# Antibody swaps against a PIN-family toxin

The target is a putative PIN-family toxin from a toxin-antitoxin system of unclassified Elusimicrobiota, possibly one domain of a larger protein. The binding site is mostly helical, with adjoining loops, and mixes hydrophobic, polar and charged side chains.

Target sequence: MVRVVLDTNVFISMLLKSRNCLKIRETFLNNLFEVIISPNLMREFLLTVRKEKFKDIFSRREIENLIELINTDMALIIPEEKISICRDSADNIILECAAAGKADFIVTGDNDLLALKSFRKIRIITPINFLKIL

Starting antibody Fv, heavy and light chains: VH: QVQLQQPGAELVRPGASVKLSCKASGYNSSFLYLNWFKQRPDQGLEWIGRINPFLLLIHYNQKFKDKAILTVDRSSSTAYMQLSSLTSEDSAVYYCTRFYLRSGSNQAVTYWGQGTSVTVSS VL: DVVMTQTPLSLPVSLGDQASISCRSSQTLLDGFSVTYLHWYLQKPGQSPKLLIYKASFLASGVPDRFSGSGSGTDFTLKISRVEAEDLGVYFCSQQNIPSVTFGGGTKLEIK

Co-folded model of the target and the binder:
Amino acid sequence: MVRVVLDTNVFISMLLKSRNCLKIRETFLNNLFEVIISPNLMREFLLTVRKEKFKDIFSRREIENLIELINTDMALIIPEEKISICRDSADNIILECAAAGKADFIVTGDNDLLALKSFRKIRIITPINFLKIL
Amino acid sequence: QVQLQQPGAELVRPGASVKLSCKASGYNSSFLYLNWFKQRPDQGLEWIGRINPFLLLIHYNQKFKDKAILTVDRSSSTAYMQLSSLTSEDSAVYYCTRFYLRSGSNQAVTYWGQGTSVTVSS
Amino acid sequence: DVVMTQTPLSLPVSLGDQASISCRSSQTLLDGFSVTYLHWYLQKPGQSPKLLIYKASFLASGVPDRFSGSGSGTDFTLKISRVEAEDLGVYFCSQQNIPSVTFGGGTKLEIK
Repeated sequence: MVRVVLDTNVFISMLLKSRNCLKIRETFLNNLFEVIISPNLMREFLLTVRKEKFKDIFSRREIENLIELINTDMALIIPEEKISICRDSADNIILECAAAGKADFIVTGDNDLLALKSFRKIRIITPINFLKIL
Repeated sequence: QVQLQQPGAELVRPGASVKLSCKASGYNSSFLYLNWFKQRPDQGLEWIGRINPFLLLIHYNQKFKDKAILTVDRSSSTAYMQLSSLTSEDSAVYYCTRFYLRSGSNQAVTYWGQGTSVTVSS
Repeated sequence: DVVMTQTPLSLPVSLGDQASISCRSSQTLLDGFSVTYLHWYLQKPGQSPKLLIYKASFLASGVPDRFSGSGSGTDFTLKISRVEAEDLGVYFCSQQNIPSVTFGGGTKLEIK
């Protein structure tokens, strides 16, 4: 089973009903890959959905349904290794989760992460490129 | 994997309170996203509530909102349920559970404690 | 509250028989992400419940393929193709699609 870390912005794009990110969710629900999540990555998602620019855009029920999916359907990993390769601490949280969870892929639109191309044999790809390899 | 340990039995008096513990051990034991259930003899399971300490969310079954208080102590990997104003109707086995239900995954499991038998006697 | 109704309450069988248990919810269990959180458990005497089927049709870890689940919306079925002695006990369906969790009343699978 392919193991994947989804960047926080992939979850936000699911709530914004982006076509590619809804397709990723559909493919996940059909068992084509496994999602790895960490407490720090969950907290980053929660902070992001509460930002002023998203105020009143997402319904409470939509957020709660996605949180339920995360809590029951995704594999929780608690990283113990600190990684400080990236200047942005949010990007290092993604790398820590992926390394601890032995991910095959990191799915992100973040150019700083994408510029790495890979990390410890973990491939870093865009949502659209991830869909092409499924 | 996760193990959830509960004390086997509690004997309590009517009108008192009891605090039931659920200690997690194993991989990811500090993640205390847990549900609590009540089961009376020869009856089905009743959901009491659910706690998610990372999201600061607690949901109670309306039937139990004035009966149960759910808390966690992450430093000891222990969840608690306090039951108050005990009556004979509260005599039951109480379970804590951790659900992990990935779609179509061969790793879908629920972790159940052994249950705590609470007996309320005069 | 979502009410879960199981039938039958008792199901006497001979070993090797096929068994079928029905579970009906008072509301549709399909959420906004098209996930159906309908689960089946087996509880043997003196034990905690064990997950058999999750999300209506998926086998839990270590569950033999003689168990199958089907259904959608409000009507769900658990089937056992060939009952073995280890399958005896009380079966529960459960819903988890609405903030609450509710269980059916149980079905006791027992020898005739």

Numbering is sequential along each chain. Nothing here is measured: structures and effects on binding come from a prediction model and are presumably reasonable guesses. Each variant is built on the current lead, the best design so far, and compared with it.

## 1. Heavy-chain S103D and light-chain F33Y

Heavy-chain S103 in CDR-H3 hydrogen-bonds to target N31 and D73, while light-chain F33 in CDR-L1 rests against target R25, N65 and L66. What do aspartate and tyrosine do here?

The variant is less likely to bind, by the model, which cannot place it confidently. Aspartate may be repelled by target D73, though neither swap is tested alone.

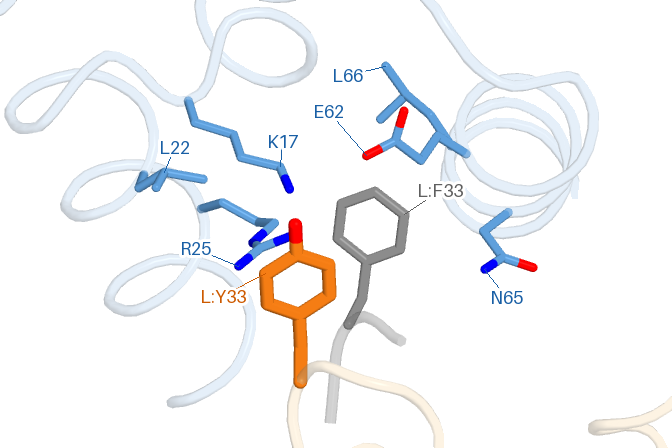
Light-chain F33Y is laid onto the earlier pose near target R25, N65 and L66, with the old side chain gray, the new one orange and target residues blue. In every panel, a dashed line is a polar contact in that particular model; the description keeps to bonds found in a majority of the models.

## 2. Heavy-chain L55N

Heavy-chain L55 in CDR-H2 lies against target M42 and L46. How does asparagine fare there?

The swap is predicted to weaken binding, and no reliable pose emerges. A polar amide probably makes a poor partner for this hydrophobic patch.

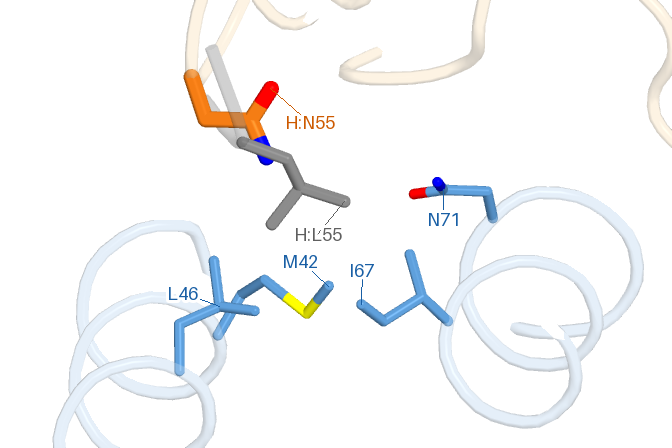
Heavy-chain L55N is shown with target M42, L46, I67 and N71.

## 3. Heavy-chain Y33F and F54Y

Heavy-chain Y33 in CDR-H1 hydrogen-bonds to target E68 and touches N71, while heavy-chain F54 in CDR-H2 meets target P39. What if one ring loses a hydroxyl and the other gains one?

The pair is computed to be favorable and becomes the current lead. Heavy-chain F33 keeps target N71 but loses the E68 bond. Heavy-chain Y54 keeps target P39, adds I78 and bonds through its backbone to R43. Elsewhere, heavy-chain R102 gains target F28, and heavy-chain S103 loses its bond to target N31. Broader packing may outweigh the lost bonds.

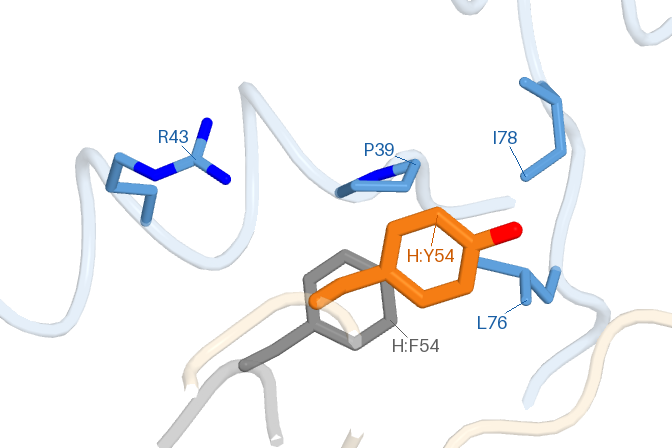
Heavy-chain F54Y appears beside target P39, R43, L76 and I78.

## 4. Heavy-chain L32I and R102P

Heavy-chain L32 in CDR-H1 touches target N71. Heavy-chain R102 in CDR-H3 contacts target D73 and hydrogen-bonds to F28, N31, F33 and T72. What follows from isoleucine and proline?

Together they are predicted to boost binding, and both are kept. Heavy-chain I32 adds target L76, while heavy-chain P102 only grazes target T72 and D73. The contacts hardly explain the gain; proline may steady the loop.

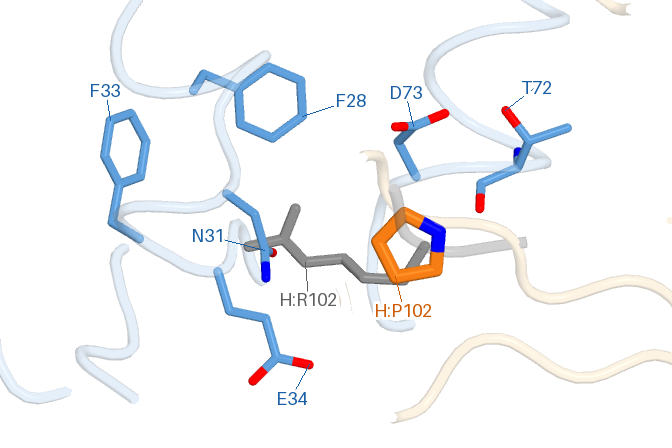
Heavy-chain R102P is drawn with target F28, N31, T72 and D73.

## 5. Heavy-chain N52F

Heavy-chain N52 in CDR-H2 now only brushes target M42. What does a phenyl ring change?

This variant scores above the current lead and replaces it. The ring settles against target M42 and I67, although light-chain D31 and I98 lose target N65 and E64, respectively. Covering hydrophobic surface is the likely benefit of this lone swap.

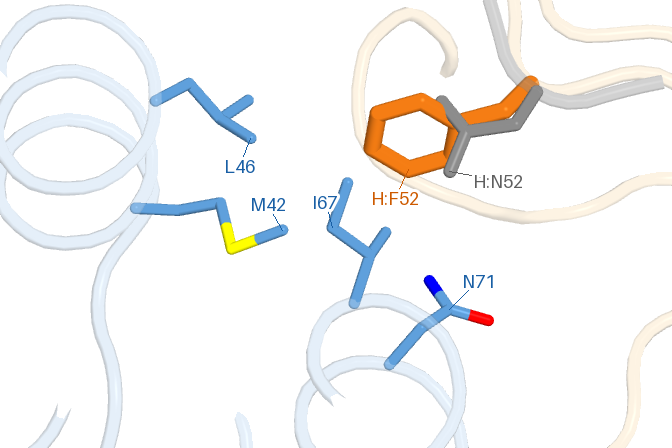
Heavy-chain N52F is shown near target M42, L46 and I67, with the old binder laid onto the new pose.

## 6. Heavy-chain F52Y and light-chain Y37D

Heavy-chain F52 sits against target M42 and I67, and light-chain Y37 in CDR-L1 hydrogen-bonds to target D73. How are tyrosine and aspartate received?

The variant is far less likely to bind, by the model, and its position is uncertain. Either swap could be responsible: one may bury a hydroxyl among hydrophobic residues, and the other may set acid against acid.

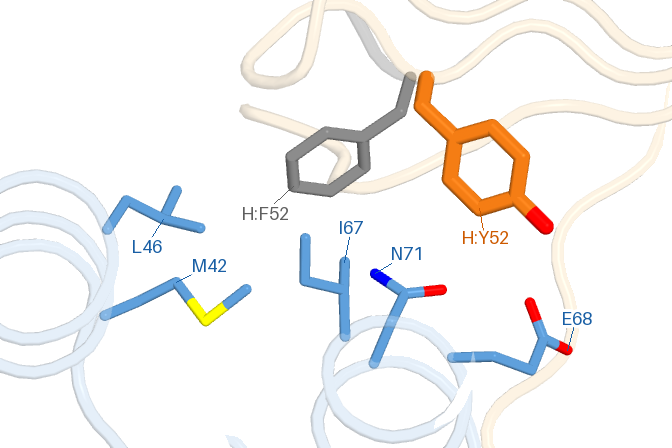
Heavy-chain F52Y is laid onto the earlier pose beside target M42, I67 and N71.

## 7. Heavy-chain P102I and S103R

Heavy-chain P102 now rests on target A75. Heavy-chain S103 touches target F28, hydrogen-bonds to N31 and pairs backbones with D73. What do larger residues do in this stretch of CDR-H3?

They are predicted to diminish binding. Heavy-chain I102 retains target A75, but heavy-chain R103 makes only glancing contacts. Heavy-chain L101 loses its backbone bond to target T72, heavy-chain Y100 leaves target A75, and light-chain Q96 loses its bond to target E68. The added bulk may unseat the loop.

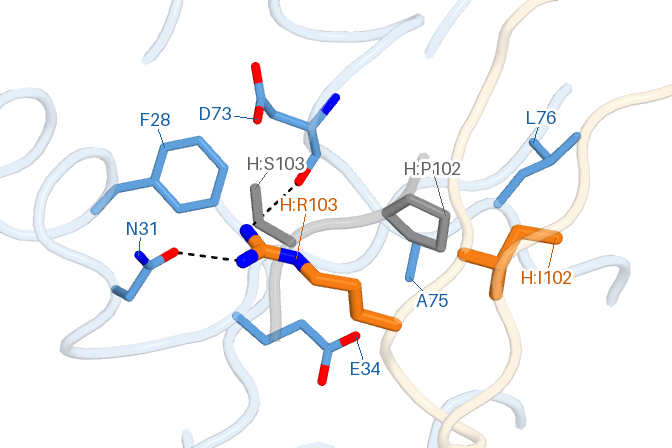
Heavy-chain S103R and P102I appear with target F28, N31, D73 and A75, the old binder laid onto the new pose.

## 8. Light-chain F33Y and Y37R

Light-chain F33 now touches target R25, E26 and L29, and light-chain Y37 hydrogen-bonds to target D73. How do tyrosine and arginine compare?

The pair is predicted to strengthen binding and is carried forward. Light-chain Y33 lies against target R25, L29, N65 and L69 and bonds to the L66 backbone. Light-chain R37 forms a salt bridge with target D73. Complementary charge plausibly helps, though the swaps are not separated. The same tyrosine appears in variant 1, so its partner or background seems to matter.

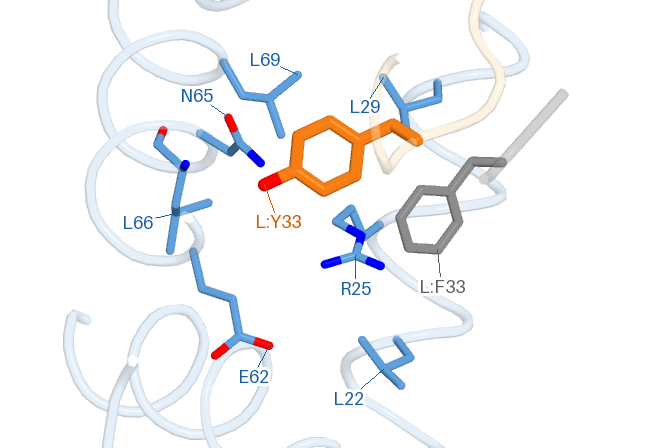
Light-chain F33Y is shown among target R25, L29, N65, L66 and L69.

## 9. Heavy-chain L57I and light-chain G32A

Heavy-chain L57 in CDR-H2 touches target E64, while light-chain G32 in CDR-L1 has no lasting contact. Do these conservative swaps matter?

The variant scores about level with the current lead, which stays. Isoleucine keeps target E64 and alanine reaches target N65, apparently too small a change to count.

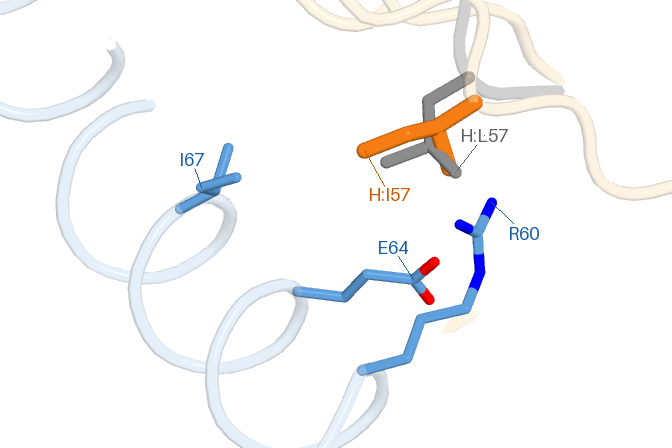
Heavy-chain L57I is drawn beside target R60, E64 and I67.

## 10. Heavy-chain F99L and G104P

In CDR-H3, heavy-chain F99 skims target N71 and T72, and the heavy-chain G104 backbone bonds to target N31. What do leucine and proline bring?

The combination is computed to be unfavorable. Leucine makes no consistent contact, and proline meets target A75 and I77 instead of N31. Heavy-chain Y100 and P102 gain target T72, but heavy-chain F33 loses target E68 and N71. Proline's restricted backbone or leucine's smaller size may reshape the loop.

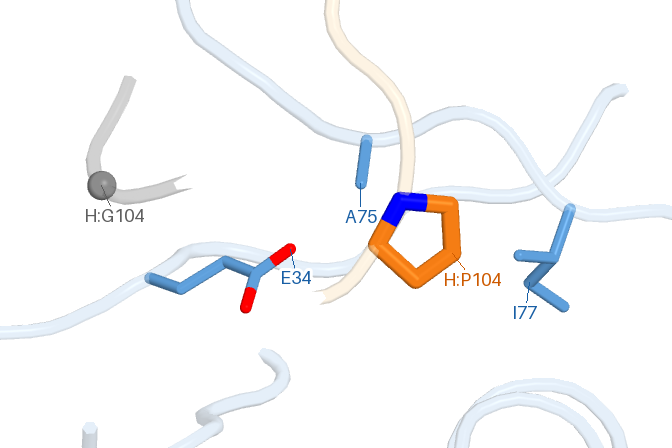
Heavy-chain G104P is shown with target E34, A75 and I77, the old binder laid onto the new pose.

## 11. Heavy-chain Y100G and S105G

Heavy-chain Y100 covers target A75 and bonds to the L76 backbone, while heavy-chain S105 is only loosely near target E34. What happens when both become glycine?

The variant scores far below the current lead. The pose shifts, the tyrosine's contacts vanish, and heavy-chain L101 and P102 lose target T72 and A75, respectively. Removing the ring probably costs an anchor, and the glycines may also loosen CDR-H3.

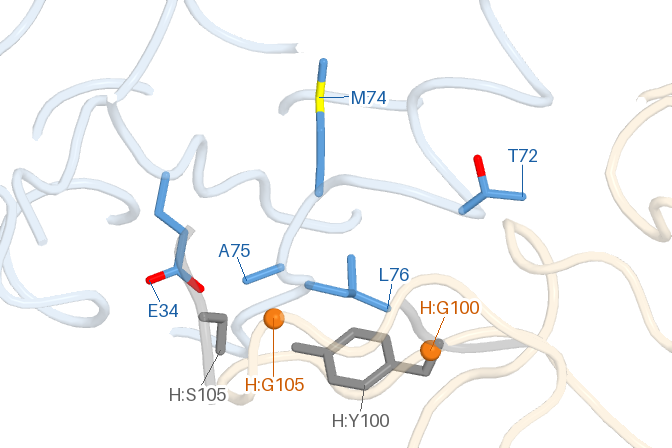
Heavy-chain Y100G and S105G appear near target E34, T72, A75 and L76.

## 12. Light-chain P99S

Light-chain P99 in CDR-L3 has no regular contact with the target. Does serine make a difference?

Predicted binding is essentially unchanged, and the swap is not kept. Serine also stays clear, though light-chain I98 picks up target E64. The position seems peripheral.

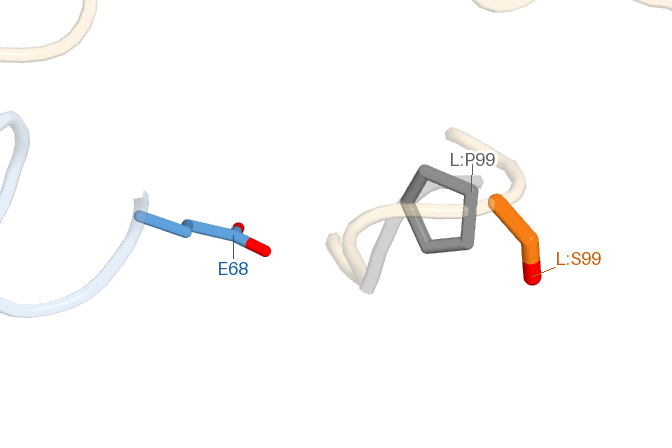
Light-chain P99S is shown with target E68.

## 13. Heavy-chain R98Y

Heavy-chain R98, at the base of CDR-H3, makes faint contact with target N71 and L76. How does tyrosine serve?

The swap is predicted to weaken binding. Tyrosine finds no stable contact, heavy-chain L101 slips from target T72 toward D73 and M74, and heavy-chain Y100 leaves target A75. The arginine probably supports the loop's shape.

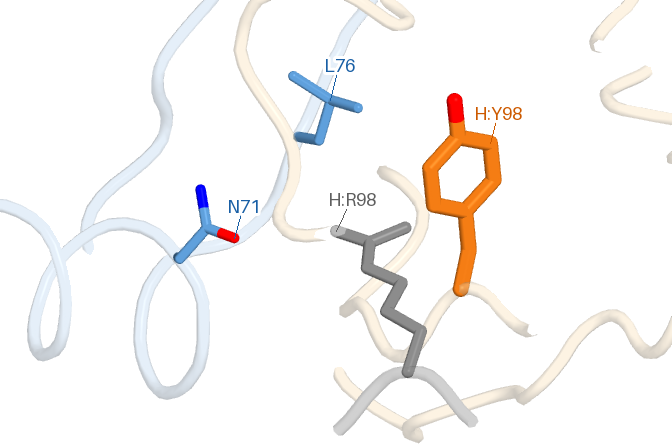
Heavy-chain R98Y is drawn with target N71 and L76.

## 14. Heavy-chain L34M and T110D

Neither heavy-chain L34 in CDR-H1 nor heavy-chain T110 in CDR-H3 touches the target consistently. What comes of methionine and aspartate?

By the model, the variant is less likely to bind. The new residues also stay off the target, so contacts offer no explanation. An indirect effect on the loops is possible.

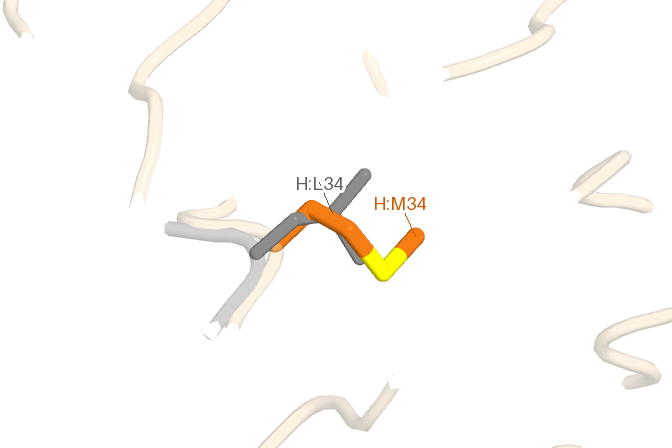
Heavy-chain L34M is shown, with no target residue close enough to draw.

## 15. Heavy-chain L57R and light-chain F58N

Heavy-chain L57 meets target E64, and light-chain F58 in CDR-L2 leans on target N31. What do polar replacements do?

Their net effect is computed to be about neutral, so the current lead stands. Arginine forms a salt bridge with target E64 but approaches the like-charged R60, and asparagine barely reaches target N31. Gains and losses may cancel.

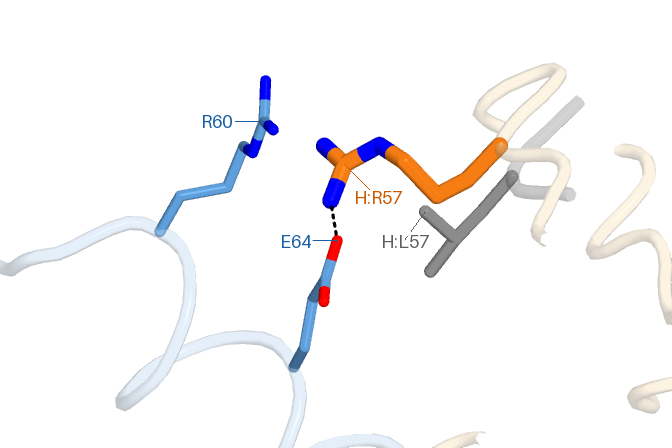
Heavy-chain L57R appears beside target R60 and E64.

## 16. Heavy-chain F52Y and H59Y

In CDR-H2, heavy-chain F52 now lies against target L46 and I67, and heavy-chain H59 hydrogen-bonds to target E64. How does tyrosine suit each position?

The pair is predicted to diminish binding sharply. Heavy-chain Y52 trades target L46 for N71, and heavy-chain Y59 loses the E64 bond. Heavy-chain F31 leaves target M42, R43 and L46, while heavy-chain L55 moves onto M42 and L46. Both variants carrying F52Y fall steeply, suggesting the hydroxyl is unwelcome, though it is never tested alone.

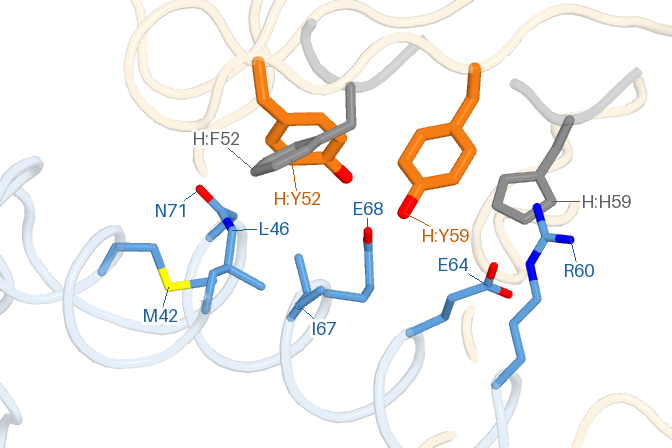
Heavy-chain F52Y and H59Y are shown with target L46, E64, I67 and N71.

## 17. Light-chain Y33F and I98F

Light-chain Y33 touches target R25, L29, N65 and L69 and bonds to the L66 backbone. Light-chain I98 in CDR-L3 touches target E68. What if both become phenylalanine?

The variant scores about the same as the current lead and is not adopted. Light-chain F33 keeps the packing without the bond, while light-chain F98 adds target E64 and N65. Either the hydroxyl matters little or the added packing compensates.

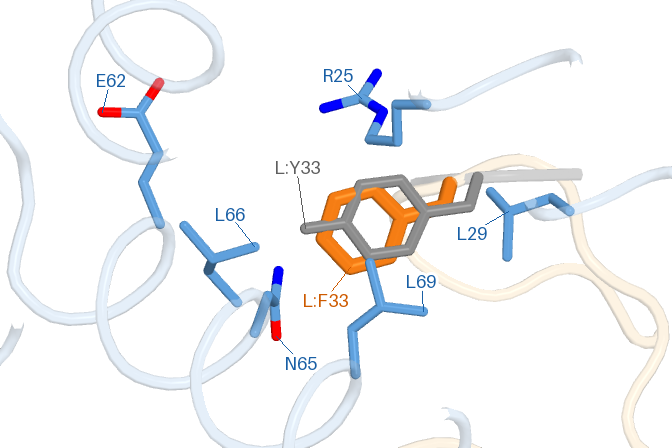
Light-chain Y33F is drawn among target R25, L29, N65, L66 and L69.

## What this target wants

Variant 8 is the best design, with a confidently modelled interface, and scores far above the start. It carries heavy-chain L32I, Y33F, N52F, F54Y and R102P, plus light-chain F33Y and Y37R.

Final sequence: VH: QVQLQQPGAELVRPGASVKLSCKASGYNSSFIFLNWFKQRPDQGLEWIGRIFPYLLLIHYNQKFKDKAILTVDRSSSTAYMQLSSLTSEDSAVYYCTRFYLPSGSNQAVTYWGQGTSVTVSS VL: DVVMTQTPLSLPVSLGDQASISCRSSQTLLDGYSVTRLHWYLQKPGQSPKLLIYKASFLASGVPDRFSGSGSGTDFTLKISRVEAEDLGVYFCSQQNIPSVTFGGGTKLEIK

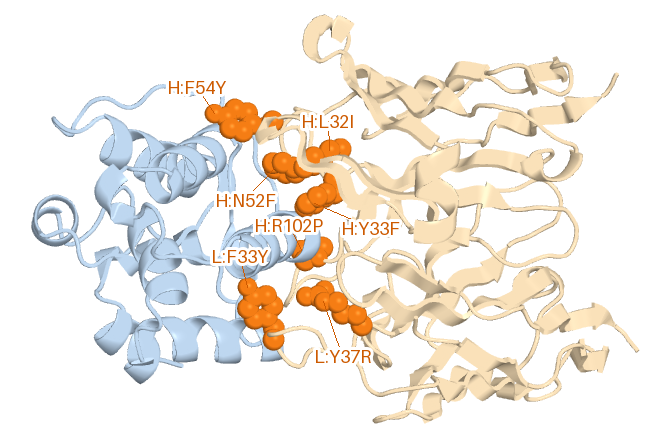
The final complex shows the target in pale blue, the binder in pale orange and side chains that differ from the start as orange spheres.

The predictions favor hydrophobic cover over target M42, L46 and I67, supplied by heavy-chain F31, F33, F52 and Y54, with the clearest evidence for F52. They also favor a light-chain aromatic at 33 against target R25, L29 and L69. Target acids suit positive partners: light-chain R37 and K55 at D73, and heavy-chain R50 at E68.

The favored CDR-H3 keeps heavy-chain R98 at its base, Y100 and P102 on target A75, and the L101, S103 and G104 backbones bonded to target T72, D73 and N31. Heavy-chain 57 and light-chain 99 appear tolerant.

The predictions argue against heavy-chain L55N and R98Y. Less directly, they disfavor tyrosine at heavy-chain 52, acids near target D73, and swaps that unseat CDR-H3.